# A helical minibinder on the strands of a YwqK antitoxin

A tryptophan lies in the middle of this site, offering its broad indole ring to both helices of a 63-residue minibinder. It belongs to a YwqK family antitoxin from Flavobacterium sp. ZT3R18, whose sequence here may be a single domain.

Target: MEHQIFSLLCFELMQDSRNSSVGGNSKKITMKNISTTKVEHDKGSFSIRQEKKTKLHGWWIVFNNDNSKQWERFYINGKQNGPEKEWHTNGKLKSEYSFVDGELNGSWKTWFENGQLKNETWFTNGEQDLFSRWYDQSGNLIAESIIFNGIKHGTEIAQIIVNDVTYSTTRAIVKYDNGKWKGYEPISEEEK

Starting binder: MDEYDEKEAKLDQAVKDFNAEQDKEYGGERNGKPTLADIVFYRFIRPAKELLKAQRKEAEKKQ

Predicted structure:
């Protein structure tokens, strides 16, 4: 429902002969205290963004000069929430992020120009967590890292494999001090 | 060249191959998001090299 209303606003703003905003290089529609503004950029590219009381609230989309999307982001009261997408110039999806309350939360995916998944990396509350998987252009898994953050004594490294070479088969706890890596200690199933 | 040197050389080569692929797709700067190079470094390169160093040290103690 909300995206249907936004799509109608985008269509209206993109009509040169029917704009209801004041003239100039930007055009604006305000509805229920949310303004939707089209701003022209260099070389025919343009953006449409939504604001409430001078904060991003709703969509922020940048379009290429052929009206295809370059990227899109969603905001609630100035903080990113929901998906962010970027596209390759050939129109295929390039990347997708997941945000909750301004922080990466969920998967971050990127794709090659041929449409093949390039990487998927998980985030929990802005921190890398769980898995990171990388693929070649043929779809073969070439690297995998499994790391658990937020455990009692630091970060646990469960697995690191790159190009079929295993760098860890023993779980180890990584210790940090002020964001600096301080080393690791192997762990057993029972803490030692 | 021992087993640990071979693994490190393979890791270094994988990093070179990755970096060569990234030059055209992603610039270095972005606001509030990790770069692909940051992900690769912190998820794979640093921890793998530190684990290799520690594993070599353990193996040398057993001799």
């Amino acid at each position: 429902m909300e995206h249907q209303i936004f799509s109608l606003l985008c269509f209206e703003l993109m009509q040169d002969s029917r704009n209801s905003s004041v003239g100039g290089n930007s055009k604006k529609i305000t509805m229920k205290n949310i303004s939707t503004t089209k701003v022209e950029h260099d070389k025919g590219s343009f953006s449409i963004r939504q604001e409430k009381k001078t904060k991003l609230h709703g969509w922020w989309i940048v379009f290429n000069n052929d009206n295809s999307k370059q990227w899109e982001r969603f905001y609630i009261n100035g903080k990113q929430n929901g998906p962010e997408k970027e596209w390759h110039t050939n129109g295929k999806l390039k990347s997708e992020y997941s945000f909750v309350d301004g922080e990466l939360n969920g998967s971050w995916k990127t794709w090659f120009e041929n449409g093949q998944l390039k990487n998927e990396t998980w985030f929990t509350n802005g921190e890398q967590d769980l898995f990171s998987r990388w693929y070649d252009q043929s779809g073969n898994l070439i690297a995998e890292s499994i790391i658990f953050n937020g455990i009692k004594h630091g970060t646990e490294i469960a697995q690191i494999i790159v190009n079929d070479v295993t760098y860890s088969t023993t779980r180890a706890i990584v210790k940090y001090d002020n964001g600096k890596w301080k080393g690791y200690e192997p762990i057993s199933e029972e803490e030692k | 060249m021992d087993e640990y040197d071979e693994k490190e050389a393979k890791l270094d080569q994988a990093v070179k191959d990755f970096n060569a692929e990234q030059d055209k797709e992603y610039g270095g700067e972005r606001n509030g998001k990790p770069t692909l190079a940051d992900i690769v470094f912190y998820r794979f390169i640093r921890p793998a090299k530190e684990l290799l160093k520690a594993q070599r040290k353990e193996a040398e103690k057993k001799q």

That tryptophan is target W134, with W108 to one side and Y167, W181 and Y184 to the other. All structures and binding changes here are computed by a model, and none is measured. Each variant is built on, and compared with, the working design, meaning the best so far.

## The Y167 edge and the central strands

L11D is flagged for a large predicted loss of affinity. Binder L11, in helix 1, packs against target V162 and Y167 and makes a backbone hydrogen bond to Y167. With aspartate, the model finds no reliable pose, probably because a carboxylate is costly to bury against these nonpolar surfaces.

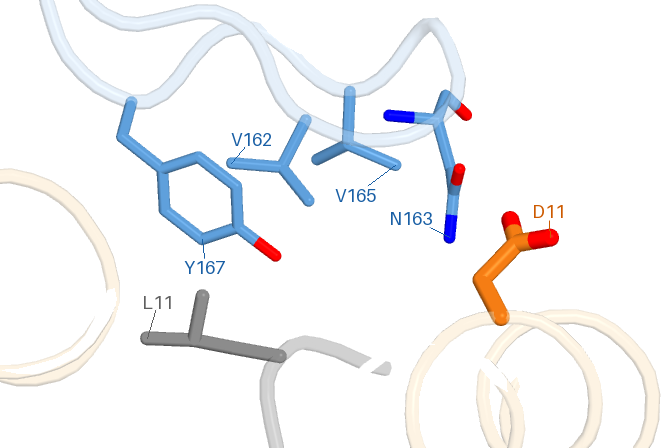
L11D near target V162 and Y167, with the old side chain gray, the new one orange and target residues blue. Each close-up shows one of several predicted models, with close polar atoms joined by dashes; some don't hold up in repeat predictions, and the text doesn't count them.

The K7A/Q22E variant shows far poorer predicted binding and cannot be placed with confidence. Binder K7 lies against target V165 and Y167 and hydrogen-bonds to the T166 backbone, while binder Q22 only grazes target K118. Alanine lacks lysine's reach, but either helix 1 substitution could be responsible.

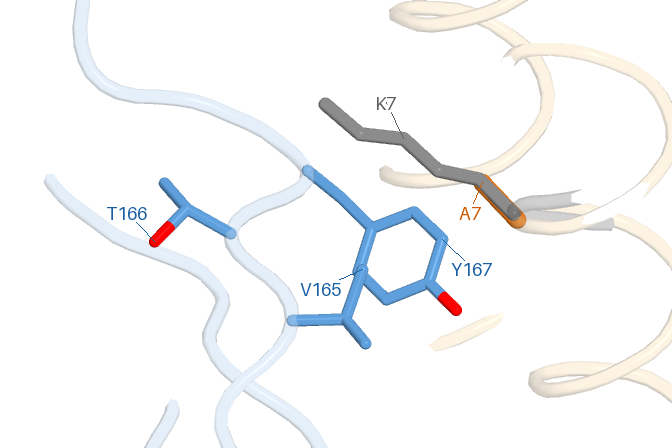
K7A beside target V165, T166 and Y167.

For R43I, computed affinity is lower than the working design's, and the pose is uncertain. From helix 2, binder R43 stretches across target Q128, S132, S145 and I147, hydrogen-bonding to the backbones of D129 and S145. Isoleucine has neither the length nor the side-chain donors, which may explain the loss. The starting binder remains the working design.

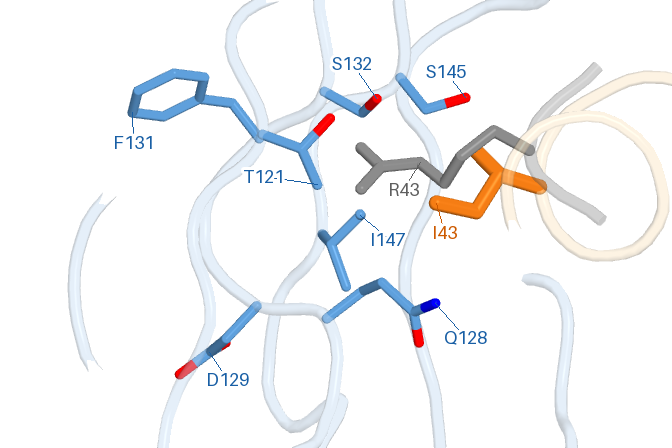
R43I near target Q128, D129, S132 and S145.

## The two ends of the site

According to the prediction, Y26H/Q55D binds better and becomes the working design. Binder Y26, in helix 1, gives up its packing on target K94, and Q55, in helix 2, its hydrogen bond to the target Y167 backbone. Neither replacement makes a lasting contact.

Instead, the pose shifts. Binder K10 gains packing and a backbone hydrogen bond with target N163, and binder L36 reaches target Y97. Binder K33 leaves the like-charged target R73, but also loses E84 and Y97. The benefit may come from this repositioning, and the pair shares the credit.

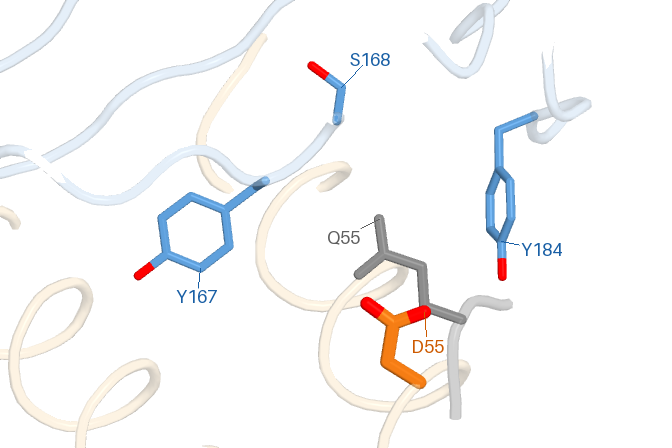
Q55D near target Y167, S168 and Y184.

From what the model says, L51F likely weakens binding, so it is dropped. Binder L51, in helix 2, rests on target Y167 and Y184, and phenylalanine adds I160 and S168. However, the pose moves, costing binder K10 its packing on target N163 and binder R43 a backbone hydrogen bond to target Y176. The ring seems to gain local contact at the expense of overall fit.

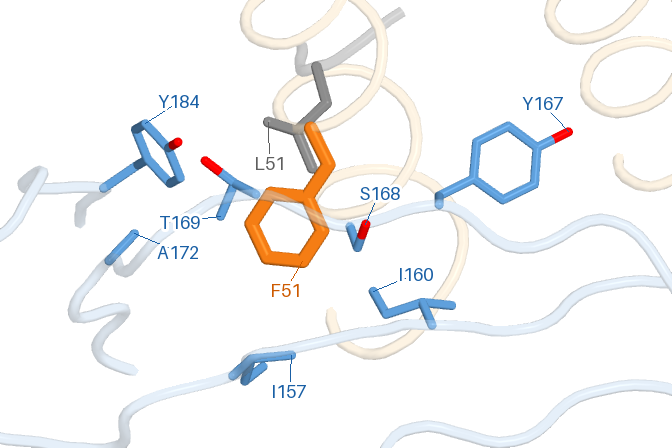
L51F among target I160, Y167, S168 and Y184.

## The tryptophan face and nearby lysines

After K7D/L36N, predicted affinity is much lower, and no convincing complex forms. Aspartate shortens binder K7 and reverses its charge beside target V165. Asparagine puts a polar amide where binder L36, early in helix 2, covers target Y97 and W108. Both plausibly spoil nonpolar packing, though their effects cannot be separated.

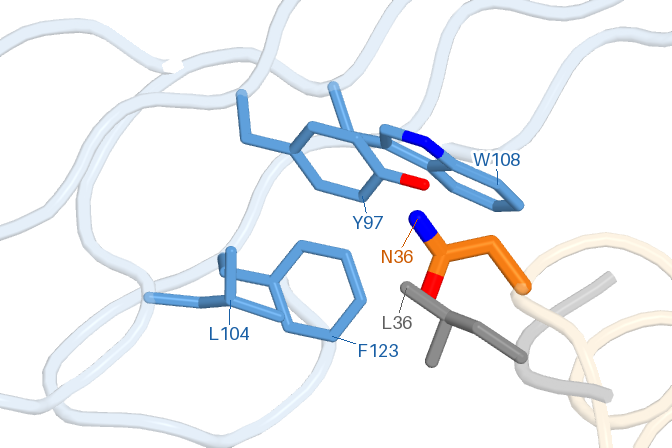
L36N near target Y97, L104, W108 and F123.

E25R/F41L draws a flag for a large computed drop in affinity, with the pose unresolved. Binder E25, in helix 1, forms a salt bridge with target K94, which arginine would tend to repel. In helix 2, leucine replaces the binder F41 ring that lies on target W134. Either change could hurt.

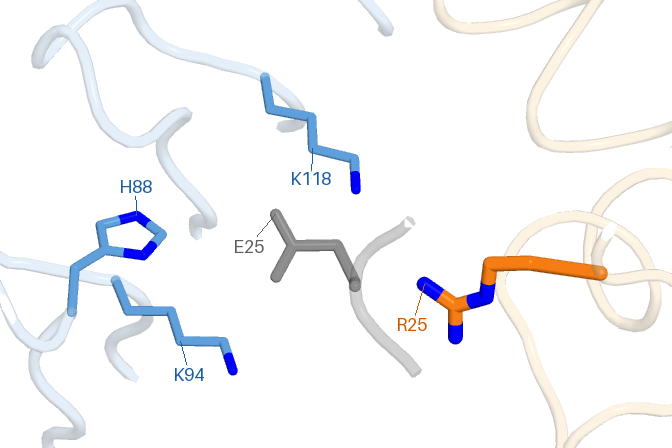
E25R near target H88, K94 and K118.

Q13F/E25K shows much poorer modelled binding and also lacks a dependable pose. Binder Q13, in helix 1, scarcely reaches target N163, whereas E25 holds the salt bridge to target K94. Both variants with a positive charge at binder position 25 suggest repulsion by the target's lysines, although each carries a second substitution. The working design stays Y26H/Q55D.

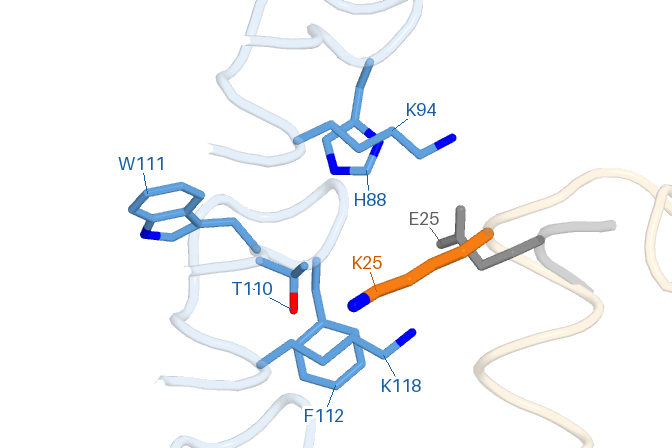
E25K near target K94, F112 and K118.

## Helix 2 along the strands

With F44L, predicted affinity is higher, and the substitution joins the working design. Binder F44 packs on target W134, A143, S145 and I160. Leucine releases W134, keeps the others and adds E144. Nearby, binder P47 trades target I160 for I157, and binder L51 leaves target Y167. A smaller hydrophobic side chain may let the helix settle more comfortably onto the strands.

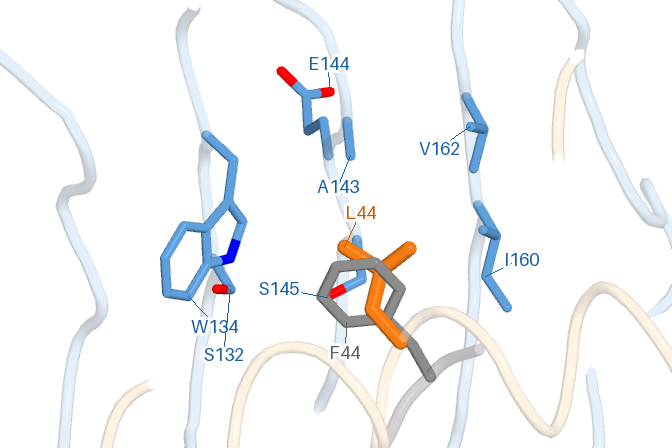
F44L among target W134, A143, E144, S145 and I160.

The prediction has A37S binding far worse than the working design, with no trustworthy pose. Binder A37 presents its methyl group to target W108 and W134. Serine may bury a hydroxyl too close to the helix to find a partner, and it favors helices less than alanine does. The contacts alone do not account for so large an effect.

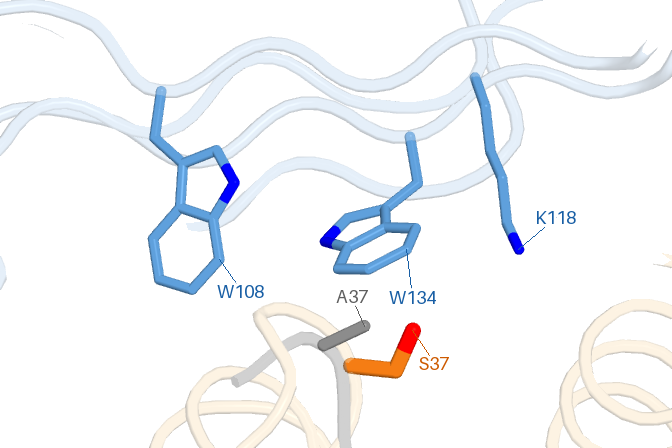
A37S beside target W108, K118 and W134.

By the model's account, L11F/R46W likely diminishes binding. Phenylalanine at binder position 11 only brushes target V162 and Y167, where leucine packs well. Tryptophan at 46 lies on target W181, as arginine already does. Binder P47 also loses target I157, and binder L52 loses target Y167. The rings apparently add bulk without improving fit, though neither can be blamed alone. Both variants are set aside.

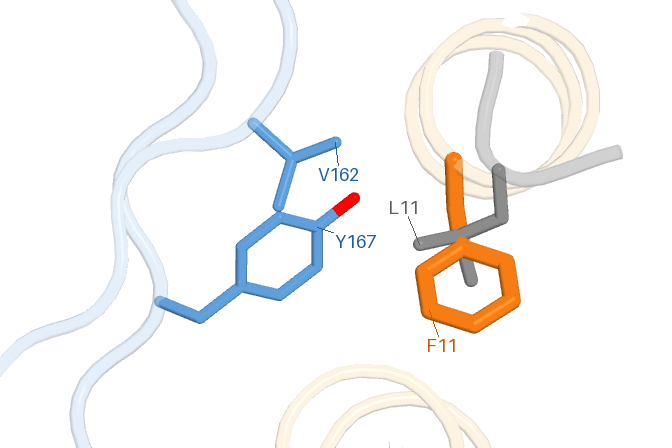
L11F beside target V162 and Y167.

## The flanks and the tryptophan pair

After H26Y, computed affinity falls sharply and the pose becomes unreliable. This restores the starting tyrosine to a binder that now carries D55 and L44. Binder H26 has no consistent target contact, so contacts do not explain the result. The reversal does show that the model prefers histidine in this background, while the role of D55 remains untested alone.

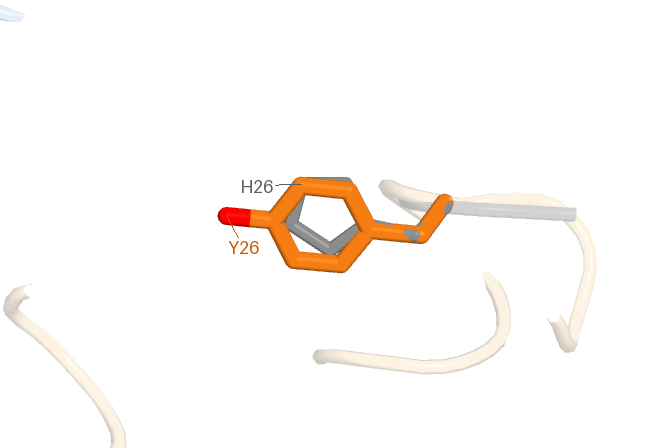
H26Y, with no target residue near enough to draw.

L52I is flagged for a large predicted affinity loss, again without a settled pose. Binder L52, in helix 2, packs on target Y167. Isoleucine is the same size but branches next to the backbone, which may disturb the helix or its packing. That single contact hardly explains the size of the drop.

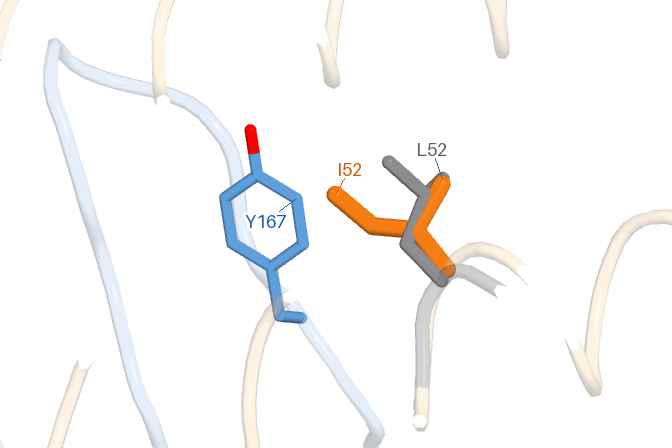
L52I beside target Y167.

K10W shows far poorer predicted binding and no clear placement on the target. Binder K10, in helix 1, lies along target N163 and V165, with a backbone hydrogen bond to N163. A rigid indole may be unable to follow this edge as flexible lysine does. None of these three substitutions is kept.

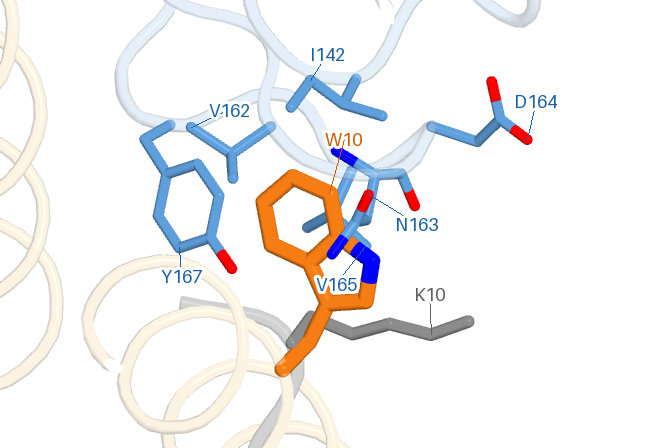
K10W near target V162, N163, V165 and Y167.

For A37E/A54V, modelled affinity is higher, and both helix 2 substitutions enter the working design. Glutamate at binder position 37 keeps alanine's contacts with target W108 and W134, and adds packing on T110 and K118, a hydrogen bond to T110 and a salt bridge to K118. Unlike serine, it seems long enough to pass the rings and reach polar partners.

Valine at binder position 54 rests on target Y184, which alanine does not consistently touch in the preceding design. Binder E25 loses packing on target K94, and binder L52 on target Y167. Both substitutions add contacts, so the gain cannot be assigned to either.

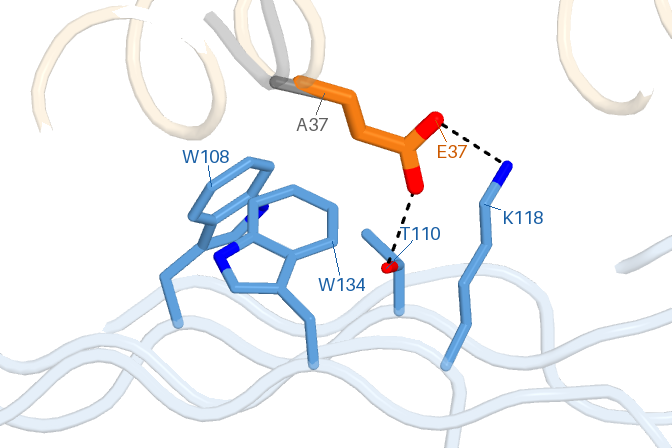
A37E among target W108, T110, K118 and W134.

## The whole interface

The best design overall is Y26H/A37E/F44L/A54V/Q55D. Its interface is modelled with confidence, and it is predicted to bind far better than the starting binder.

Final binder: MDEYDEKEAKLDQAVKDFNAEQDKEHGGERNGKPTLEDIVFYRLIRPAKELLKVDRKEAEKKQ

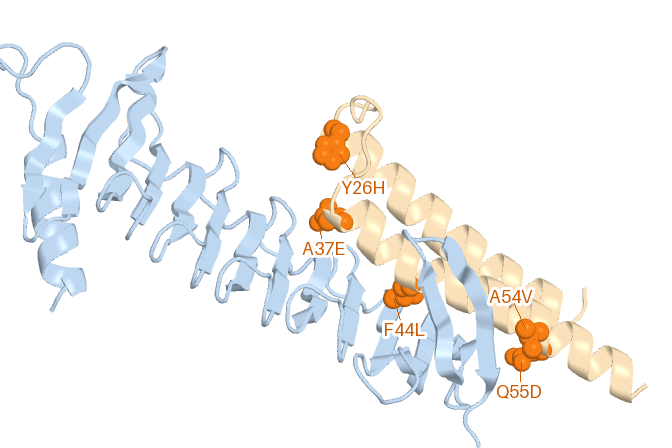
The final complex, with the target pale blue, the binder pale orange and side chains that differ from the start as orange spheres.

The predictions favor closely fitted nonpolar side chains over this target's strands. Binder F18, L36, V40 and F41 cover target W108 and W134, while P47, A48, L51 and V54 continue across I157, I160, W181 and Y184. Leucine is preferred to phenylalanine at binder positions 44 and 51, and leucine also suits position 11, against target V162 and Y167.

Around this core, the model favors long polar side chains that reach partners. These include binder R43, hydrogen-bonded to target Q128, and K7 and K10 along the target's N163 to Y167 edge. Binder E25 and E37 both pair with target K118, although the evidence for K7, E25 and E37 comes from paired substitutions. Binder H26 and L52 are worth keeping despite having no steady target contact in the final model.

The predictions argue against short polar residues on the nonpolar patches, as at binder positions 11, 37 and possibly 36, against extra aromatic bulk at 10 and 51, and probably against positive charge at 25, facing the target's lysines.